A proline sat at the head of one of the helices in this site on proteasome assembly chaperone 3, from Nitrososphaerota, amid a mixture of hydrophobic and charged side chains. The binder was a 112-residue nanobody. Every structure and binding effect described here was computed, not measured.

Target: MTDKLVDEILSLNDELFHLSILKYTNGYLVSVSEGKEPTLGSISLSLKQSNLVNTTIITPSLFSPMVPQLVSELASESSNGIGISSVYLTKDLKPDTVISIIETIKSHLKKL

Starting nanobody: EVQLVESGGGLVQAGGSLRLSCVASGITVSTSPLAWYRQPPGNERDWVATIYERYLFYADSVKGRFTVSRDNAKNTLYLQMNSLEPEDTATYYCWDNKRKIWGQGTLVTVSS

Structure prediction before any mutation:
Amino acid sequence: MTDKLVDEILSLNDELFHLSILKYTNGYLVSVSEGKEPTLGSISLSLKQSNLVNTTIITPSLFSPMVPQLVSELASESSNGIGISSVYLTKDLKPDTVISIIETIKSHLKKL
Amino acid sequence: EVQLVESGGGLVQAGGSLRLSCVASGITVSTSPLAWYRQPPGNERDWVATIYERYLFYADSVKGRFTVSRDNAKNTLYLQMNSLEPEDTATYYCWDNKRKIWGQGTLVTVSS
Repeated sequence: MTDKLVDEILSLNDELFHLSILKYTNGYLVSVSEGKEPTLGSISLSLKQSNLVNTTIITPSLFSPMVPQLVSELASESSNGIGISSVYLTKDLKPDTVISIIETIKSHLKKL
Repeated sequence: EVQLVESGGGLVQAGGSLRLSCVASGITVSTSPLAWYRQPPGNERDWVATIYERYLFYADSVKGRFTVSRDNAKNTLYLQMNSLEPEDTATYYCWDNKRKIWGQGTLVTVSS
């Protein structure tokens, strides 16, 4: 298996999150799930064309609704292409937790 | 050396306004995940506001009254506090989430 796959458990503020990143030739699929198990959640799609990123919220999140958008846009910008996010949450996240998740994703995307 | 230096605190009447400043050195404000916290006397530090990328987050208790912003040319984070209430009395701290660094704090006292 290449270094093109991330599958990791994050421990943040006494909570666990499952992070998955799949690289495609034209984009990334990024999954963030509360808990140890990967679980499909709220979905957003972002597309970078030239200097514009357009985001479509496919399944809105009841909790921390900005997070699926943040993740898909980051994935789109990093690949200069398509970003797809799946974010499963059962409660709102504290901003520090949101930042830690996004910065972890950024770190991985720089390596991929 | 990374430093965060808060200023602008003081004594203000209820209903008044203050603007706090956090001057950063050793980091770049425009690209750093920065937040304001406050510690009321005898209590734990509470999150107030965060600026991260193009997103702004506020605690429910300050929404509509406080505004976080930054000036990249001055490498400074701001907290504009309007409609101050006695419950806003606290030492206010600037926080760099990535580096886990606090400023020294600036005291805000709101009198009736």

Numbering ran sequentially along each chain, without an antibody scheme. Each mutant was compared with the baseline, the best design up to that point.

At the start, the nanobody's CDR2 made most of the contacts. Its Tyr52 lay on the target's Ile99 and Ile102 and hydrogen-bonded to Glu103 and Lys106. The binder's Glu53 and Arg54 formed salt bridges with the target's Lys106 and Glu73, respectively, while its Tyr55 and Phe57 covered the target's Leu70 and Met66.

## Mutant 1

Following Y52R, E53S, Y55R and F57L in CDR2, the complex showed severely impaired predicted binding. No reliable pose emerged. Losing the aromatic rings over the target's Ile99, Leu70 and Met66 may have been too much at once.

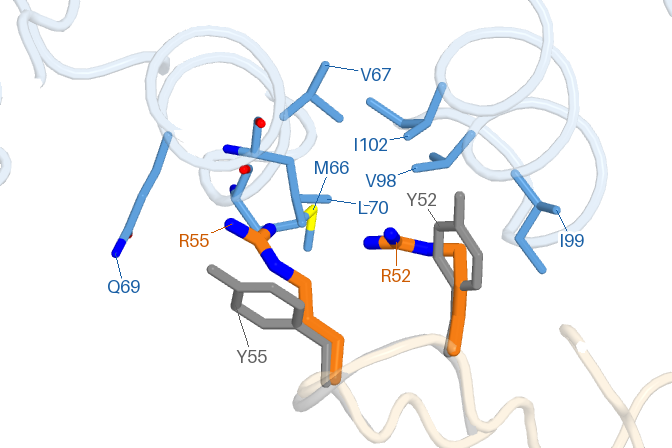
Y52R and Y55R overlaid on the earlier pose near target Met66, Leu70 and Ile99, with old side chains gray, new ones orange and target residues blue. Throughout, dashed lines are the polar contacts of just the one model drawn; the text counts only contacts that most of the models share.

## Mutant 2

T50I in the binder's CDR2 weakened predicted binding. Thr50 had only grazed the target's Pro95 and Ile99. Isoleucine would seem to suit such nonpolar neighbors, but the mutant could not be placed confidently, and the contacts offered no explanation.

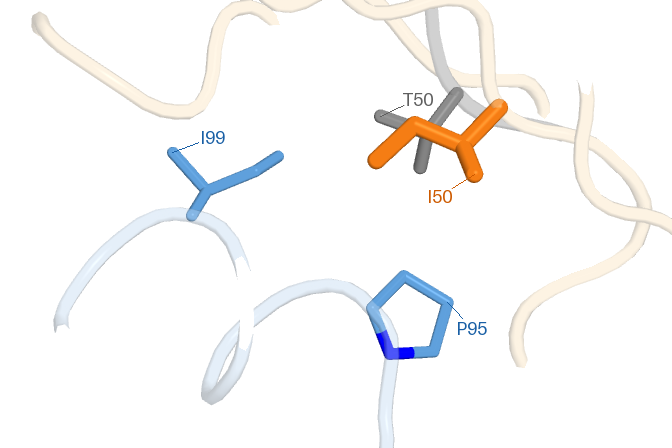
T50I beside target Pro95 and Ile99.

## Mutant 3

The binder bearing P33L, T50V, Y52M and R54P was predicted to engage the target far less tightly than the baseline. Its pose was uncertain. Methionine lacked Tyr52's hydrogen-bonding hydroxyl, and proline could not replace Arg54's salt bridge to the target's Glu73, though no single swap could be blamed.

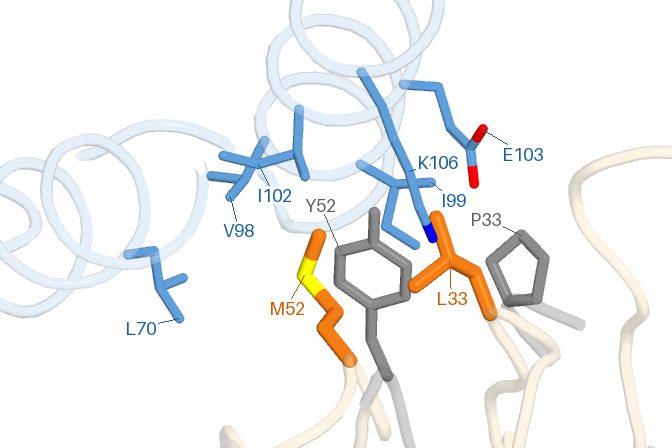
Y52M and P33L near target Ile99, Ile102 and Glu103.

## Mutant 4

Introducing Y52W, E53D, Y55K and N97V sharply lowered predicted binding. The swaps removed both CDR2 tyrosines and, in CDR3, the amide that hydrogen-bonded to the target's Asp96. Without a dependable pose, their effects could not be separated.

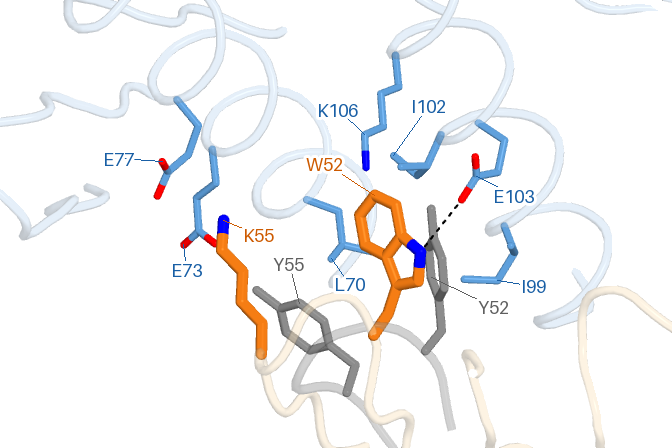
Y52W and Y55K near target Leu70, Glu73 and Ile99.

## Mutant 5

Predicted binding by the Y52F, Y55K, F57W and K100A mutant trailed far behind the baseline's. The binder's Lys100 had hardly met the target, so the likelier costs lay in CDR2, such as the tyrosine hydrogen bonds to the target's Glu103, Lys106 and Glu73. No trustworthy pose was available to check this.

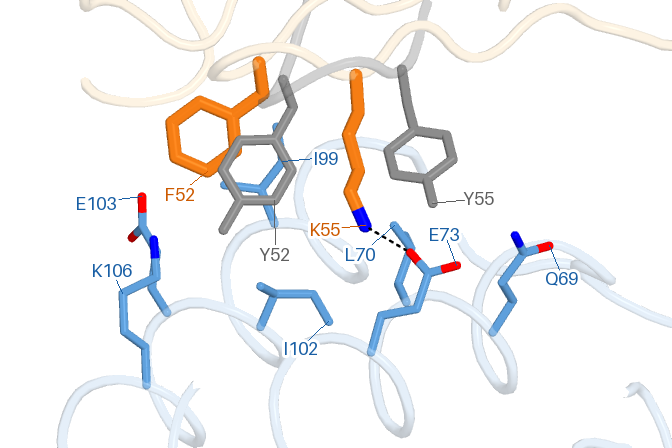
Y52F and Y55K near target Leu70, Glu73 and Glu103.

## Mutant 6

The prediction placed T28N (CDR1) with L56E (CDR2) above the baseline, and both swaps were carried forward. Neither position touched the target steadily, before or after, so the effect was presumably indirect. The binder's Thr50, Glu53 and Tyr55 gained packing on the target's Pro95, Leu70 and Met66, respectively, while Tyr55 lost its hydrogen bond to the target's Glu73.

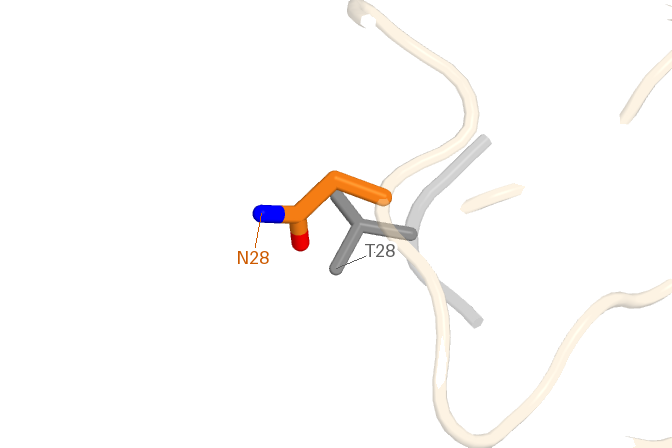
T28N, with no target residue close enough to draw.

## Mutant 7

Following E53W and R54H, the complex showed impaired predicted binding. The pose was unresolved. These neighboring swaps removed the salt bridges to the target's Lys106 and Glu73, and histidine, being shorter and mostly neutral, was probably a poor substitute for arginine.

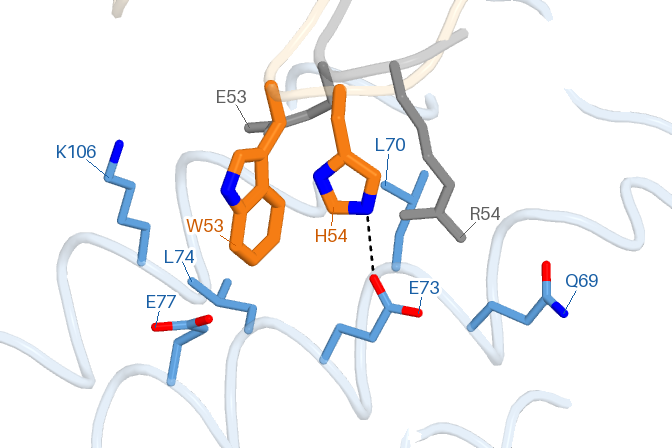
E53W and R54H near target Leu70, Glu73 and Lys106.

## Mutant 8

Y52A with E53Y left predicted binding about as it was, and the baseline stayed. Ala52 still touched the target's Ile99, while the new Tyr53 lay against Leu70 and took over the old tyrosine's packing on Ile102 and hydrogen bond to Glu103. The ring's job had apparently moved one position along the loop.

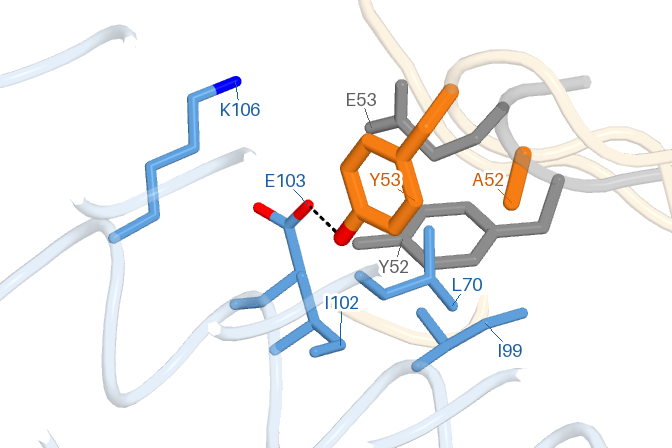
E53Y and Y52A near target Leu70, Ile102 and Glu103.

## Mutant 9

The binder bearing Y52A, F57H, W95L and N97G was modelled as engaging the target much less tightly than the baseline. It found no convincing pose. This time no new tyrosine compensated for Ala52, and the side chains facing the target's Met66, Pro95 and Asp96 had also shrunk.

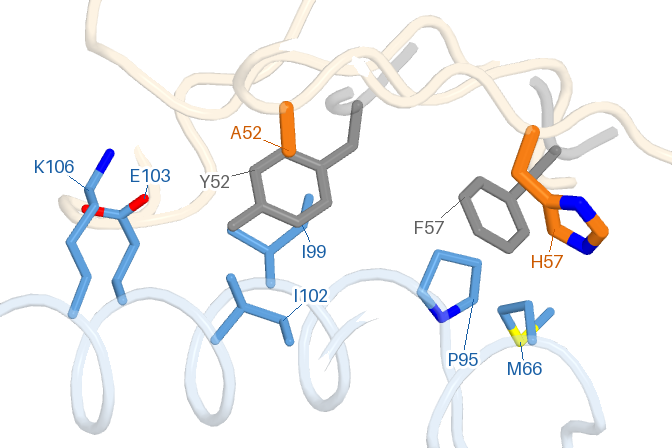
Y52A and F57H near target Met66, Pro95 and Ile99.

## Mutant 10

Introducing P33A and Y55R greatly lowered predicted binding. In the baseline, Pro33 in CDR1 had rested on the target's Ile99, and Tyr55 on its Met66 and Leu70. A smaller side chain and a charged one plausibly covered these hydrophobic residues less well, although the new pose was too uncertain to tell.

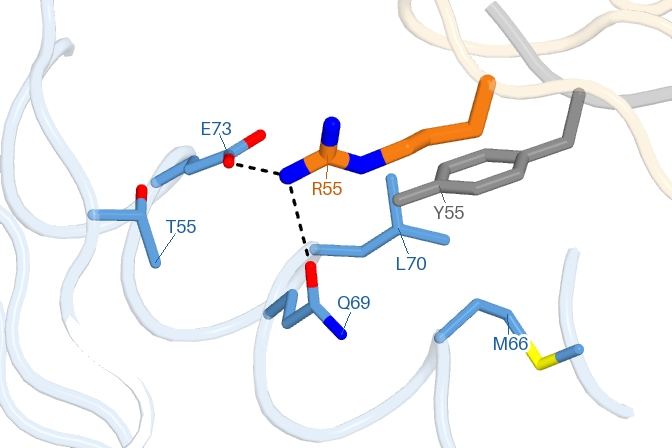
Y55R near target Met66, Leu70 and Glu73.

## Mutant 11

Predicted binding by T50I, now on the baseline containing Asn28 and Glu56, trailed that baseline's. Ile50 reached the target's Ile99 but gave up threonine's contact with Pro95. The binder's Tyr55 regained its hydrogen bond to the target's Glu73, but Glu53, Tyr55 and Phe57 each lost some packing. In this pose, the extra bulk seemed mainly to reshuffle contacts.

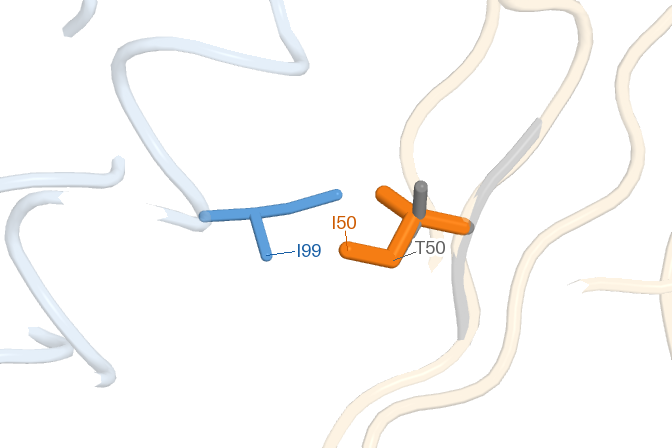
T50I near target Ile99, with the old binder overlaid on the new pose.

## Mutant 12

The prediction put E53Q with N97D below the baseline. Gln53 lost the salt bridge to the target's Lys106 and the packing on Leu70. Asp97 stayed on the target's Ile99 but no longer hydrogen-bonded to Asp96, as expected when an amide donor becomes a like-charged carboxylate.

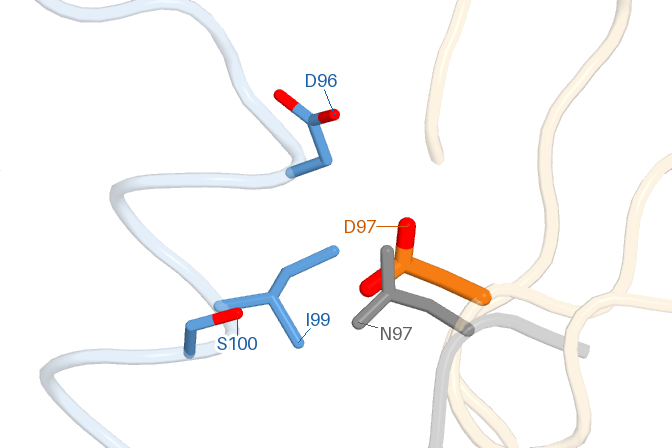
N97D near target Asp96, Ile99 and Ser100.

## Mutant 13

Following E53R, F57N, Y58L and N97V, the complex showed greatly improved predicted binding, and this became the baseline. The pose shifted. Arg53 kept the packing on the target's Leu70 and formed a salt bridge with Glu77, where Glu53 had paired with Lys106 but sat close to the like-charged Glu103. Asn57 left the target's Met66 and Pro95 to hydrogen-bond with Ser64.

Val97 traded a hydrogen bond for packing on the target's Pro95 and Asp96 and still touched Ile99, while position 58 remained without steady contact. The binder's Thr50 moved onto the target's Met66, and Tyr52 onto Leu70. This mutant alone could not assign the credit.

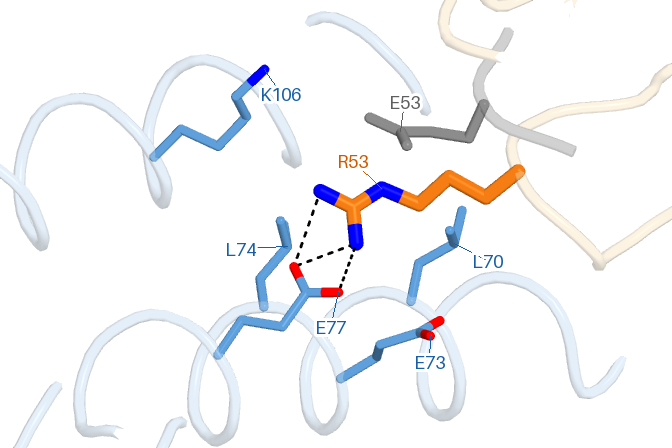
E53R near target Leu70, Glu73 and Glu77.

## Mutant 14

R53E, a single reversion, drastically weakened predicted binding. No confident pose remained. Arg53 had paired with the target's Glu77, with Glu73 nearby, so glutamate probably turned attraction into repulsion. Arginine evidently mattered in this background.

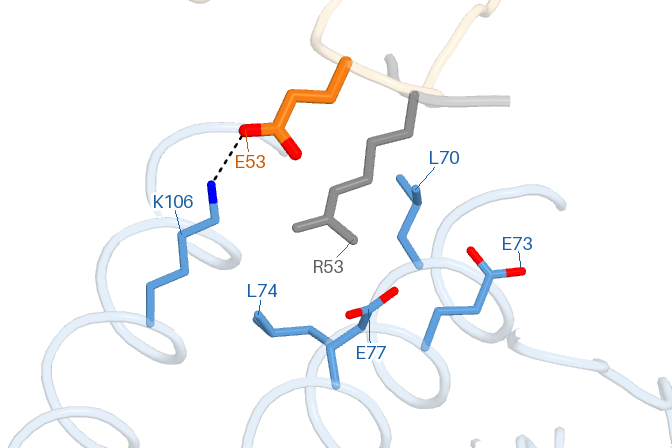
R53E near target Glu73, Glu77 and Lys106.

## Mutant 15

The binder bearing P33L, Y52L, R54Q and Y55L was predicted to engage the target less tightly than the baseline. The leucines kept some hydrophobic contact, but Gln54 only brushed the target's Gln69, losing the salt bridge to Glu73 and the hydrogen bonds to Thr55 and the Val53 backbone. The binder's unchanged Arg53 also let go of the target's Glu77. New framework packing by Trp47 apparently did not compensate.

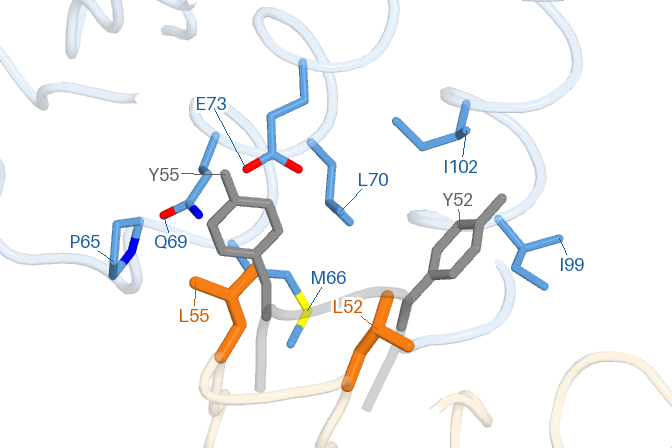
Y55L and Y52L near target Met66, Gln69 and Leu70.

## Mutant 16

Introducing R54E alone steeply lowered predicted binding. The complex could no longer be modelled with confidence. Arg54 had linked the target's helical Glu73 with Val53 and Thr55 on a strand. Glutamate could not donate those hydrogen bonds and would likely repel that glutamate on the target.

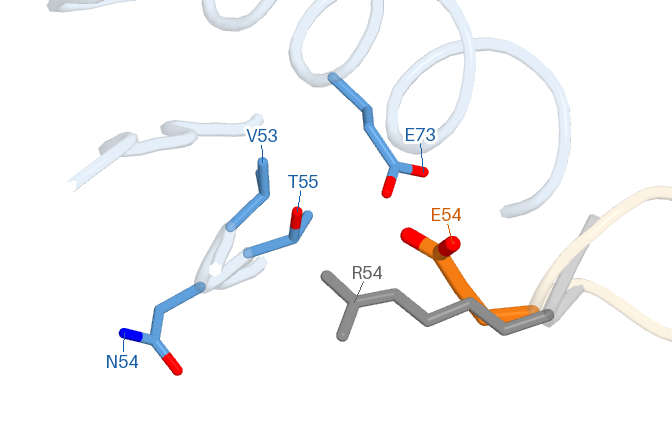
R54E overlaid on the earlier pose near target Val53, Thr55 and Glu73.

## Mutant 17

Predicted binding by the N57F reversion fell far short of the baseline's. Phe57 returned to the target's Met66 and Pro95, giving up Ser64, and the pose shifted. The binder's Tyr52 went back to the target's Ile102 and Glu103, and Thr50 lost Met66. The ring seemed to pull the nanobody toward its earlier, less favorable position.

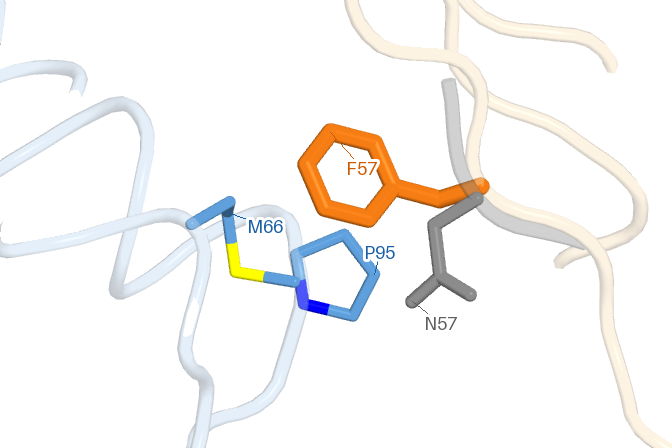
N57F near target Met66 and Pro95, with the old binder overlaid on the new pose.

## Mutant 18

The prediction placed T50I, on the baseline from mutant 13, above that baseline, and the swap was kept. Thr50 had touched only the target's Met66, whereas Ile50 spanned Met66, Pro95 and Ile99. The binder's Ala35 also reached the target's Pro95, and its Lys63 paired with Asp92. A swap that had lost twice now fitted, perhaps because the shifted pose and the absence of Phe57 left room.

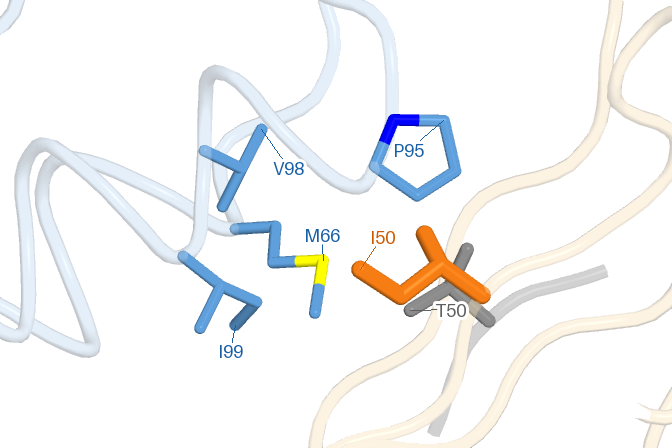
T50I among target Met66, Pro95, Val98 and Ile99.

## Mutant 19

Following Y55T, N57Y, W95K and V97L, the complex showed impaired predicted binding. Tyr57 hydrogen-bonded to the target's Asp92, Lys95 formed a salt bridge with Asp96, and Leu97 kept valine's contacts. However, the binder's Thr55 no longer reached the target's Glu73, its Ala35 and Tyr37 came off Pro95, and its Ile50 left Ile99 for Val98. The lost packing may have outweighed the polar gains.

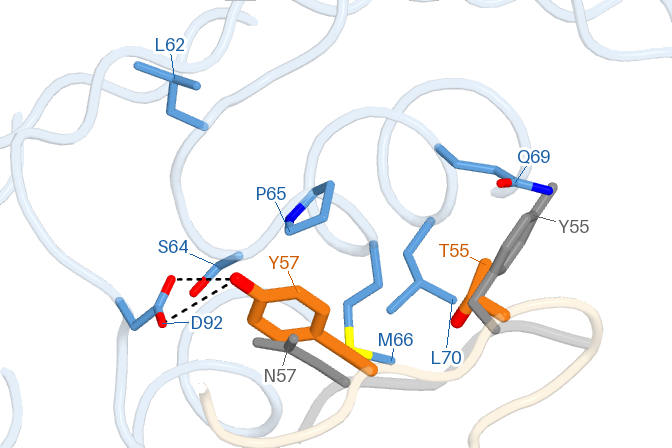
Y55T and N57Y near target Ser64, Leu70 and Asp92.

## What the predictions favored

Mutant 18 was the best design, with a confident modelled interface and far better predicted binding than the start. It carried T28N, T50I, E53R, L56E, F57N, Y58L and N97V.

Final nanobody: EVQLVESGGGLVQAGGSLRLSCVASGINVSTSPLAWYRQPPGNERDWVAIIYRRYENLADSVKGRFTVSRDNAKNTLYLQMNSLEPEDTATYYCWDVKRKIWGQGTLVTVSS

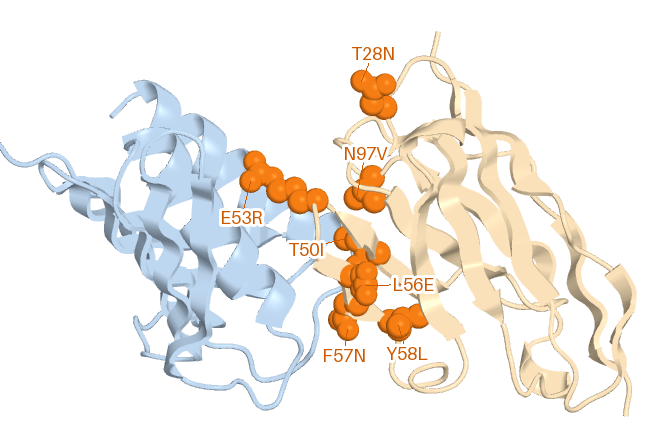
The final complex, with the target pale blue, the binder pale orange and side chains that differ from the start as orange spheres.

The predictions favored nonpolar cover over the target's Met66, Leu70, Pro95 and Ile99. Binder Ile50 supplied part of it, though only in the shifted pose. Pro33, Ala35, Tyr37, Trp47, Tyr52, Tyr55 and Val97 contributed as well, but none was tested alone.

Beside that patch, they favored arginines at binder positions 53 and 54, facing the target's Glu73 and Glu77, and the small, polar Asn57 by its Ser64. The things to avoid in this pose were glutamate at 53 or 54 and phenylalanine at 57. Replacing several contacting aromatic residues at once also fared poorly, and in these models new polar contacts were no guarantee of a gain when packing was lost.